Scientist: The target is a SnoaL-like domain-containing protein from Acinetobacter gerneri: MKQFDLKQRAIEFLGLITQGEIQQAYADYAAENMIHHNAYFKGDRESLKNGMLANDQLFPHKIYDVKHVYQDQETVIVHAHLRFEIDDIGMNVIHICRFEQAKIVELWDIGQTIPTEKLNENGVF

The starting nanobody, numbered sequentially along its chain, is: DVQLVESGGGLVQPGGSLRLSCAASESISGIQYLAWYRQGPGEQRELVAVINDKGKPKYADSVKGRFTISRDNAKNMVYLLMSNLRPEDTAVYYCNRHMRGPWGQGTQVTVSS

Predicted starting complex, target first:
């Protein structure tokens, strides 16, 4: 059985998404039966993919700055700074990718708005 | 959590105009992206327009040149001015924080002769 670098595969998936290569990202990294837990879309693979495609049309030059990557067995957690445009304050985001073999079968995304007022001296990353 | 309540929908003839409003329960000045979505009968919700905290808009191709999104941070309002309406613009229209919800009840726009 081939071993896969799942941290690298998660980063590659999310990188392709933010670079506008959403069809390739899903073809290469997302299982056909992938489900997801974004509360604002239906939970099937295609509903989330279509949301990402729509967003990419409006924001084709997103920046996904990976801060930390963690792994527990087949689950990878990516902590990143997501900006839709370079001059945005952006969002503090967590993506959780559960793999079976080399493919993502389950995806969570969690986001925290970054306030303009810097109350916490340690920042959000 | 901010509440965003849509209003201003109605029945309009093709070619007509309608202005939708979205009232926020608290300050919107810190909300980076506000958006209008719509959902037609039997369709998935689709993104119509977004506006950033500096007032810069972006539009889906299907509405470019016909719709104008704006925000008034002082009044905690988001607007969608729709002109040259077509039957395919018939939908429930929703405003929210772009990609971060939550979804309200929406406001119905019906374009028919």
């Amino acid at each position: 059985m081939k071993q896969f670098d799942l941290k690298q595969r998660a980063i590659e998936f999310l990188g392709l998404i933010t670079q506008g290569e959403i069809q390739q990202a899903y073809a290469d990294y997302a299982a056909e039966n992938m489900i997801h837990h974004n509360a604002y879309f239906k939970g099937d693979r295609e509903s989330l993919k279509n949301g990402m495609l729509a967003n990419d049309q409006l924001f084709p030059h997103k920046i996904y700055d990976v801060k930390h990557v963690y792994q527990d067995q087949e689950t990878v957690i990516v902590h990143a700074h997501l900006r839709f445009e370079i001059d945005d304050i952006g969002m503090n985001v967590i993506h959780i990718c559960r793999f079976e073999q080399a493919k993502i079968v389950e995806l969570w995304d969690i986001g925290q708005t970054i306030p303009t007022e810097k109350l916490n001296e340690n920042g959000v990353f | 959590d901010v509440q965003l309540v849509e209003s201003g929908g109605g029945l309009v003839q093709p070619g007509g105009s309608l202005r939708l409003s979205c009232a926020a329960s608290e300050s919107i000045s810190g909300i980076q992206y506000l958006a209008w979505y719509r959902q037609g009968p039997g369709e998935q919700r689709e993104l119509v327009a977004v506006i950033n905290d500096k007032g810069k808009p972006k539009y889906a191709d299907s509405v470019k040149g016909r719709f104008t999104i704006s925000r008034d941070n002082a009044k905690n309002m988001v607007y969608l001015l729709m002109s040259n309406l077509r039957p395919e613009d018939t939908a429930v229209y929703y405003c929210n924080r772009h990609m971060r919800g939550p979804w309200g009840q929406g406001t119905q726009v019906t374009v028919s002769s």

All structures and binding outcomes here are computed predictions, not measurements.

Can the K58P variant out-bind the starting design, our baseline?

Colleague: No, it is predicted to fall far short. Binder Lys58 lies against target Leu58 and Phe59, hydrogen-bonds to that leucine's backbone and forms a salt bridge with target Glu85. Proline lacks that reach and charge and may distort the strand, but the variant cannot be placed reliably on the target.

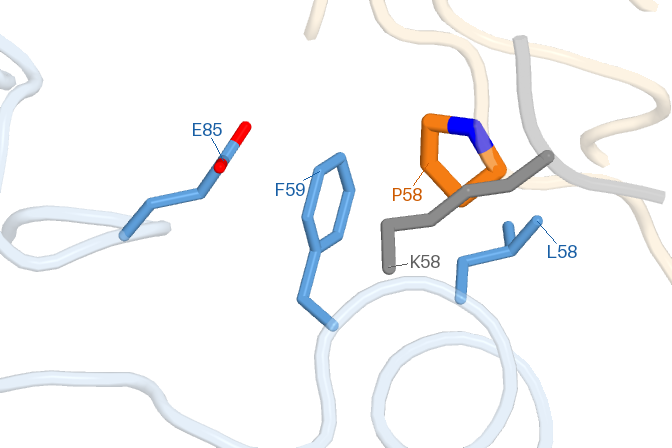
K58P beside target Leu58, Phe59 and Glu85, with the old side chain gray, the new one orange and target residues blue. Only one of the repeated predictions is pictured each time, with dashes for its possible hydrogen bonds; a bond that most other predictions lack is treated as absent in the text.

Scientist: Does M99K make the binder stickier?

Colleague: No, less sticky, by prediction. Methionine rests on target Phe41 and Asn55, whereas lysine meets Phe84, and binder Arg100 loses target Met91. A charge probably suits these largely greasy surroundings poorly.

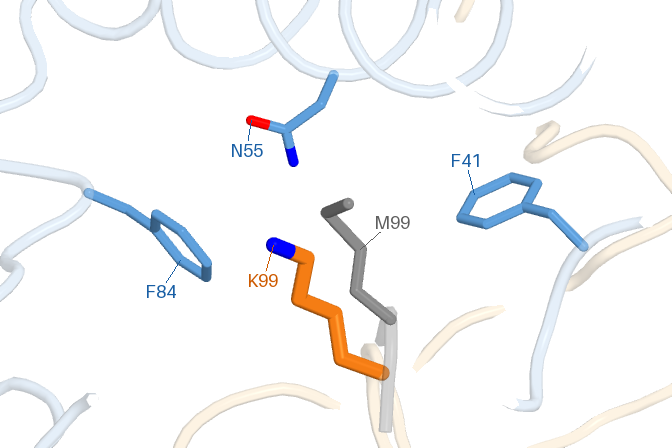
M99K with target Phe41, Asn55 and Phe84.

Scientist: Tell me whether Y33W, Y59M and R100S together leave binding better or worse.

Colleague: Better, as modelled, so this becomes the baseline. Tryptophan keeps tyrosine's contacts with target Phe59, Phe84 and Asp88, including the Asp88 hydrogen bond, and adds Glu85. Binder Met59 stays peripheral, while Ser100 gives up target Met91 and a salt bridge to Asp109. Binder Gln32, His98 and Met99 gain contacts. The larger ring may fill the aromatic patch better, but no single mutation can take the credit.

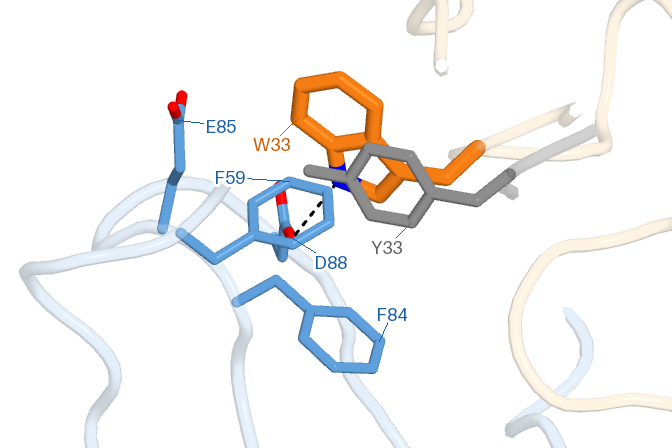
Y33W with target Phe59, Phe84, Glu85 and Asp88.

Scientist: Is the R97E version a better binder than that baseline?

Colleague: Yes, it is predicted to be better, and it is carried forward. Arginine only grazes target Thr113, while glutamate settles against it. Its shorter length or opposite charge could be responsible.

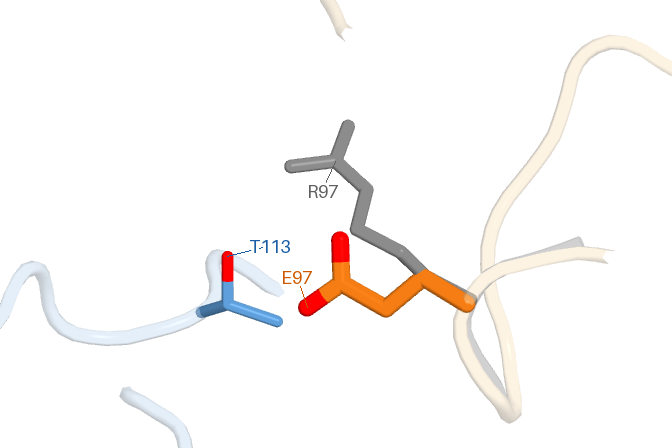
R97E with target Thr113.

Scientist: Does K58N show enhanced affinity over the new baseline?

Colleague: No, predicted affinity is diminished. Asparagine still touches target Leu58 and Phe59, but loses the bond to the leucine's backbone and trades the Glu85 salt bridge for a hydrogen bond. Lysine's length and charge both seem useful.

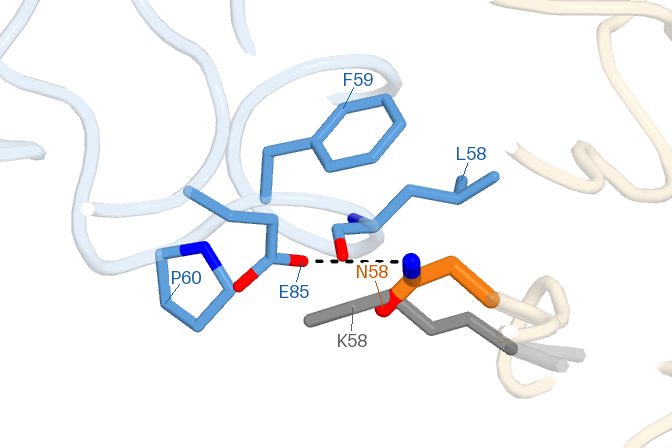
K58N with target Leu58, Phe59, Pro60 and Glu85.

Scientist: What is your best estimate for Q32A, K56E and G101A together: is binding strengthened, weakened or preserved?

Colleague: Weakened, by this estimate. Binder Ala32 loses glutamine's hydrogen bonds to the backbone of target Ile89 and Gly90, and binder Glu56 forfeits a salt bridge to target Glu85. Binder Ala101 trades a backbone hydrogen bond to target Tyr40 for packing. The polar losses probably outweigh gains elsewhere, though their shares are unknown.

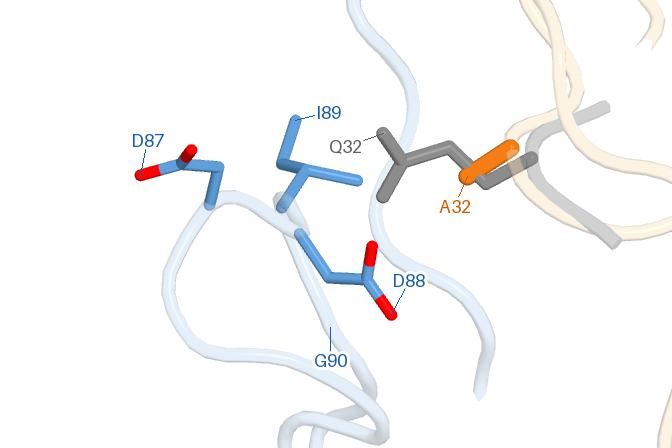
Q32A with target Asp87, Asp88, Ile89 and Gly90.

Scientist: Can a variant with G30D, K58E and S100P out-bind the baseline?

Colleague: No, it is expected to fall far short. Binder Glu58 keeps only target Leu58, and its charge may repel target Glu85. Binder Asp30 hardly reaches the target, and Pro100 gains contact with target Tyr40. The charge reversal is the likeliest cause, though it is not isolated.

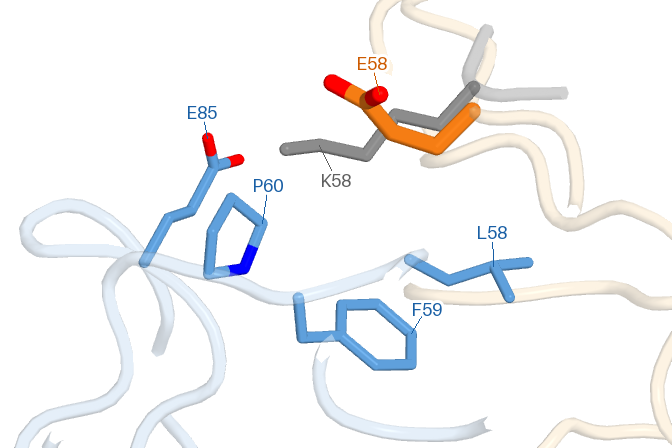
K58E with target Leu58, Phe59, Pro60 and Glu85.

Scientist: Does V50S make the binder stickier?

Colleague: No, it is modelled as less sticky. Valine covers target Leu58 and Phe59, while serine reaches only Phe59, and binder Lys58 loses its hydrogen bond to the target backbone. A small polar group seems a poor match for this hydrophobic pair.

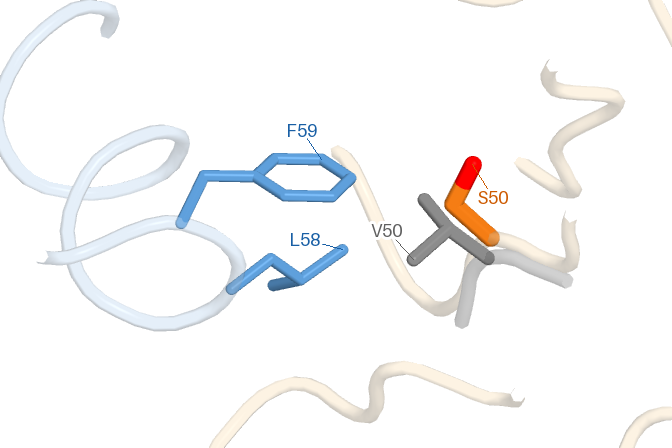
V50S with target Leu58 and Phe59.

Scientist: Tell me whether M59I, H98N and G101R leave binding better or worse.

Colleague: Far worse, in the prediction. Binder His98 hydrogen-bonds to target Asn55 and leans on Phe59 and Phe84; asparagine merely brushes them. Binder Ile59 remains marginal, and Arg101 keeps the backbone bond to target Tyr40. Losing the histidine ring is plausibly the main cost, although the other mutations may contribute.

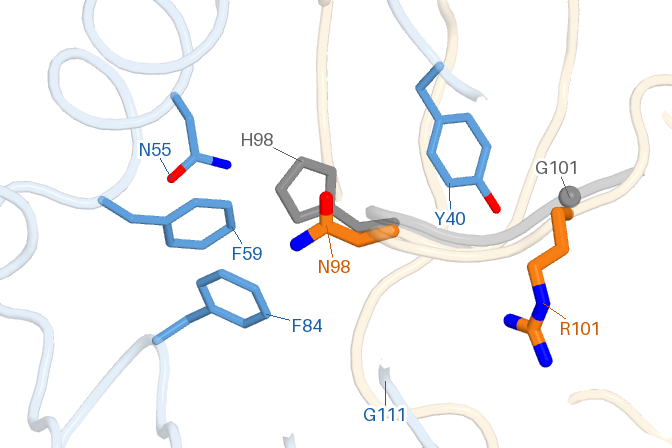
H98N and G101R with target Tyr40, Asn55, Phe59, Phe84 and Gly111.

Scientist: Is the G30S version a better binder?

Colleague: No, they are predicted to be on par, so the baseline stays. Glycine and serine alike only skim target Thr116.

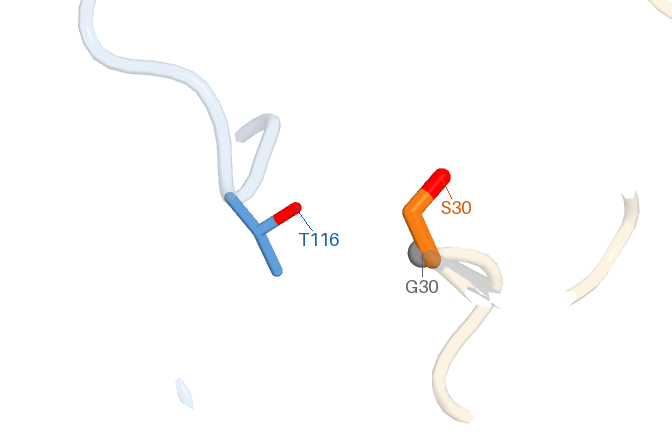
G30S with target Thr116.

Scientist: Does W33S show enhanced affinity?

Colleague: No, computed affinity is diminished. Tryptophan spans target Phe59, Phe84, Glu85 and Asp88, whereas serine holds no lasting contact. Binder Val50 and Lys58 also loosen their hold on target Leu58, suggesting that the ring supports its neighbours.

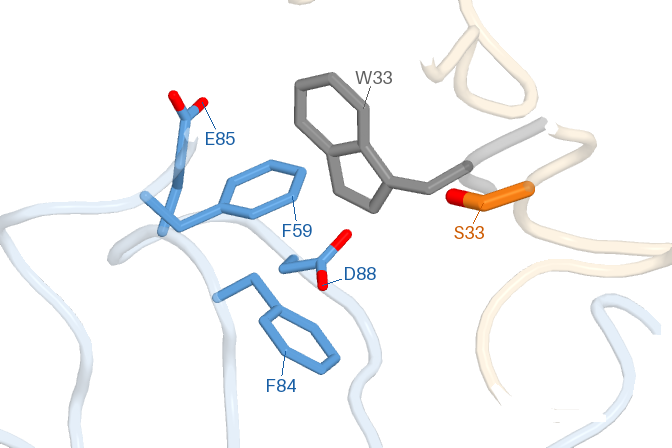
W33S with target Phe59, Phe84, Glu85 and Asp88.

Scientist: Would you estimate that W33R strengthens, weakens or preserves binding?

Colleague: Weakens, by this estimate. Arginine reaches target Phe59 and Phe84 and forms a salt bridge with Asp88. However, binder Lys58 loses its bridge to target Glu85, and binder His98 its bond to target Asn55. A new charge pair apparently cannot replace the broad aromatic surface.

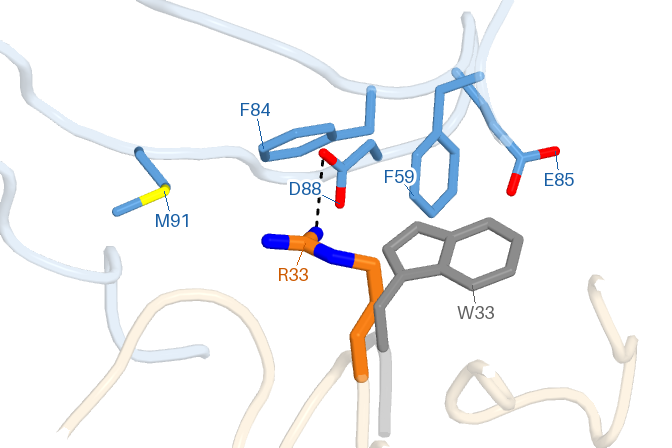
W33R with target Phe59, Phe84, Glu85, Asp88 and Met91.

Scientist: Can S100K out-bind the baseline?

Colleague: No, the prediction is a tie, and serine stays. Either side chain makes only glancing contact with target Tyr40, so the added charge seems to find no partner.

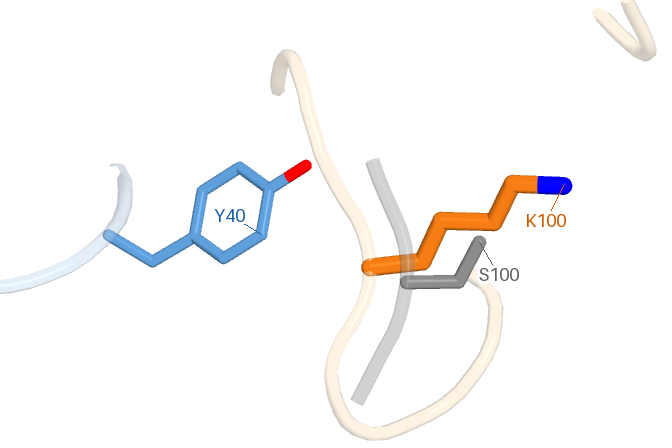
S100K with target Tyr40.

Scientist: Does G101E make the binder stickier?

Colleague: No, about equally sticky as modelled, so it is not kept. Glutamate rests against target Tyr40 in place of glycine's backbone hydrogen bond. New hydrogen bonds elsewhere, to target Lys42 and Gln57, bring no evident net benefit.

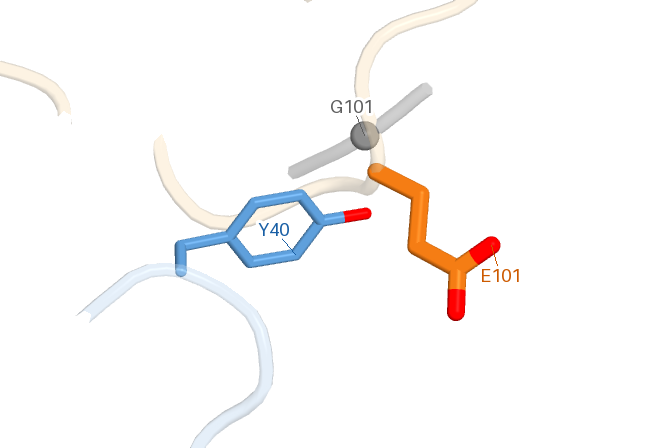
G101E with target Tyr40.

Scientist: Tell me whether K58D, E97A and G101R leave binding better or worse.

Colleague: Far worse, by prediction. No dependable arrangement of the complex emerges, so the new contacts are unknown. Aspartate could repel target Glu85 where lysine attracts it, and alanine might lose target Thr113, but the mutations' effects cannot be separated.

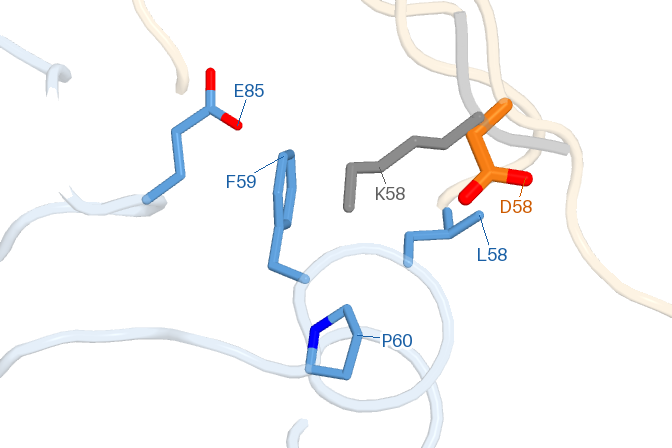
K58D with target Leu58, Phe59, Pro60 and Glu85.

Scientist: Is the version with G30L, H98T and S100N a better binder?

Colleague: No, it is predicted to be much poorer. Binder Thr98 loses target Asn55 and Phe59 and scarcely meets Phe84, while binder Leu30 and Asn100 remain at the fringe. Suspicion again falls on losing histidine, though that change is not made alone.

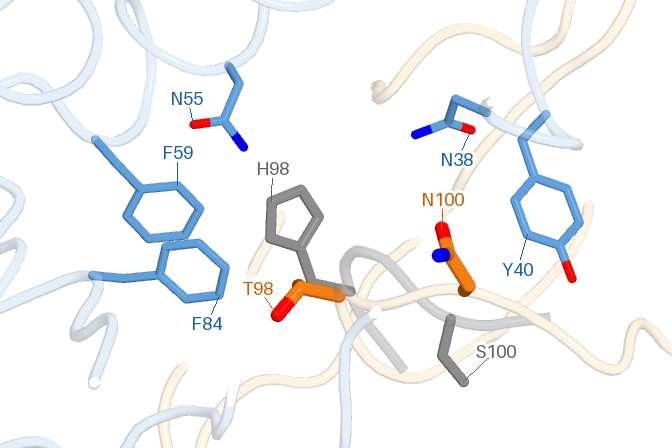
H98T and S100N with target Asn38, Tyr40, Asn55, Phe59 and Phe84.

Scientist: Does S100F show enhanced affinity?

Colleague: No, predicted affinity is comparable, and the baseline stands. Serine just brushes target Tyr40, while phenylalanine lies against target Met91, Gly111 and Gln112. The contacts do not explain why this added packing brings no gain.

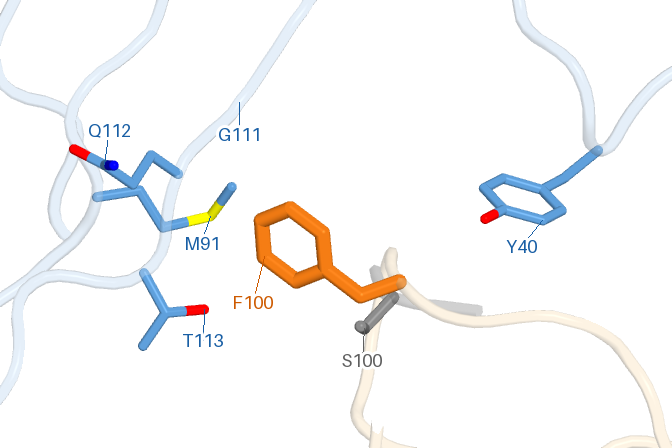
S100F with target Tyr40, Met91, Gly111, Gln112 and Thr113.

Scientist: Which design is best overall?

Colleague: The one carrying Y33W, Y59M, R97E and R100S. It is predicted to bind better than the start, with moderate confidence in its modelled interface. Its sequence is: DVQLVESGGGLVQPGGSLRLSCAASESISGIQWLAWYRQGPGEQRELVAVINDKGKPKMADSVKGRFTISRDNAKNMVYLLMSNLRPEDTAVYYCNEHMSGPWGQGTQVTVSS

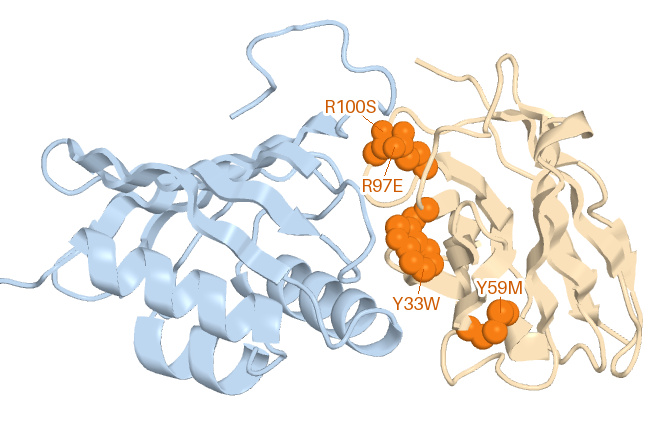
The whole final complex, with the target pale blue, the binder pale orange and side chains that differ from the start as orange spheres.

Scientist: What does this target want from a binder?

Colleague: The predictions favor covering the hydrophobic patch of target Leu58, Phe59 and Phe84 while pairing with the polar groups around it. On the binder, that means a large aromatic at 33, preferably tryptophan, a hydrophobic residue such as valine at 50, and a long, positive lysine at 58 to reach target Glu85. Methionine is preferred to lysine at binder position 99, and glutamate to arginine at 97.

They also favor keeping binder His98, whose ring combines packing with a hydrogen bond, along with Gln32 for the target backbone and Lys56 for target Glu85. That evidence comes only from combined mutations.

Binder positions 30, 100 and 101 tolerate the single mutations tried on the final baseline, without predicted gain. The changes to avoid are proline, asparagine or an acid at 58, serine or arginine at 33, and trading the side chains that cover the hydrophobic patch for small polar ones.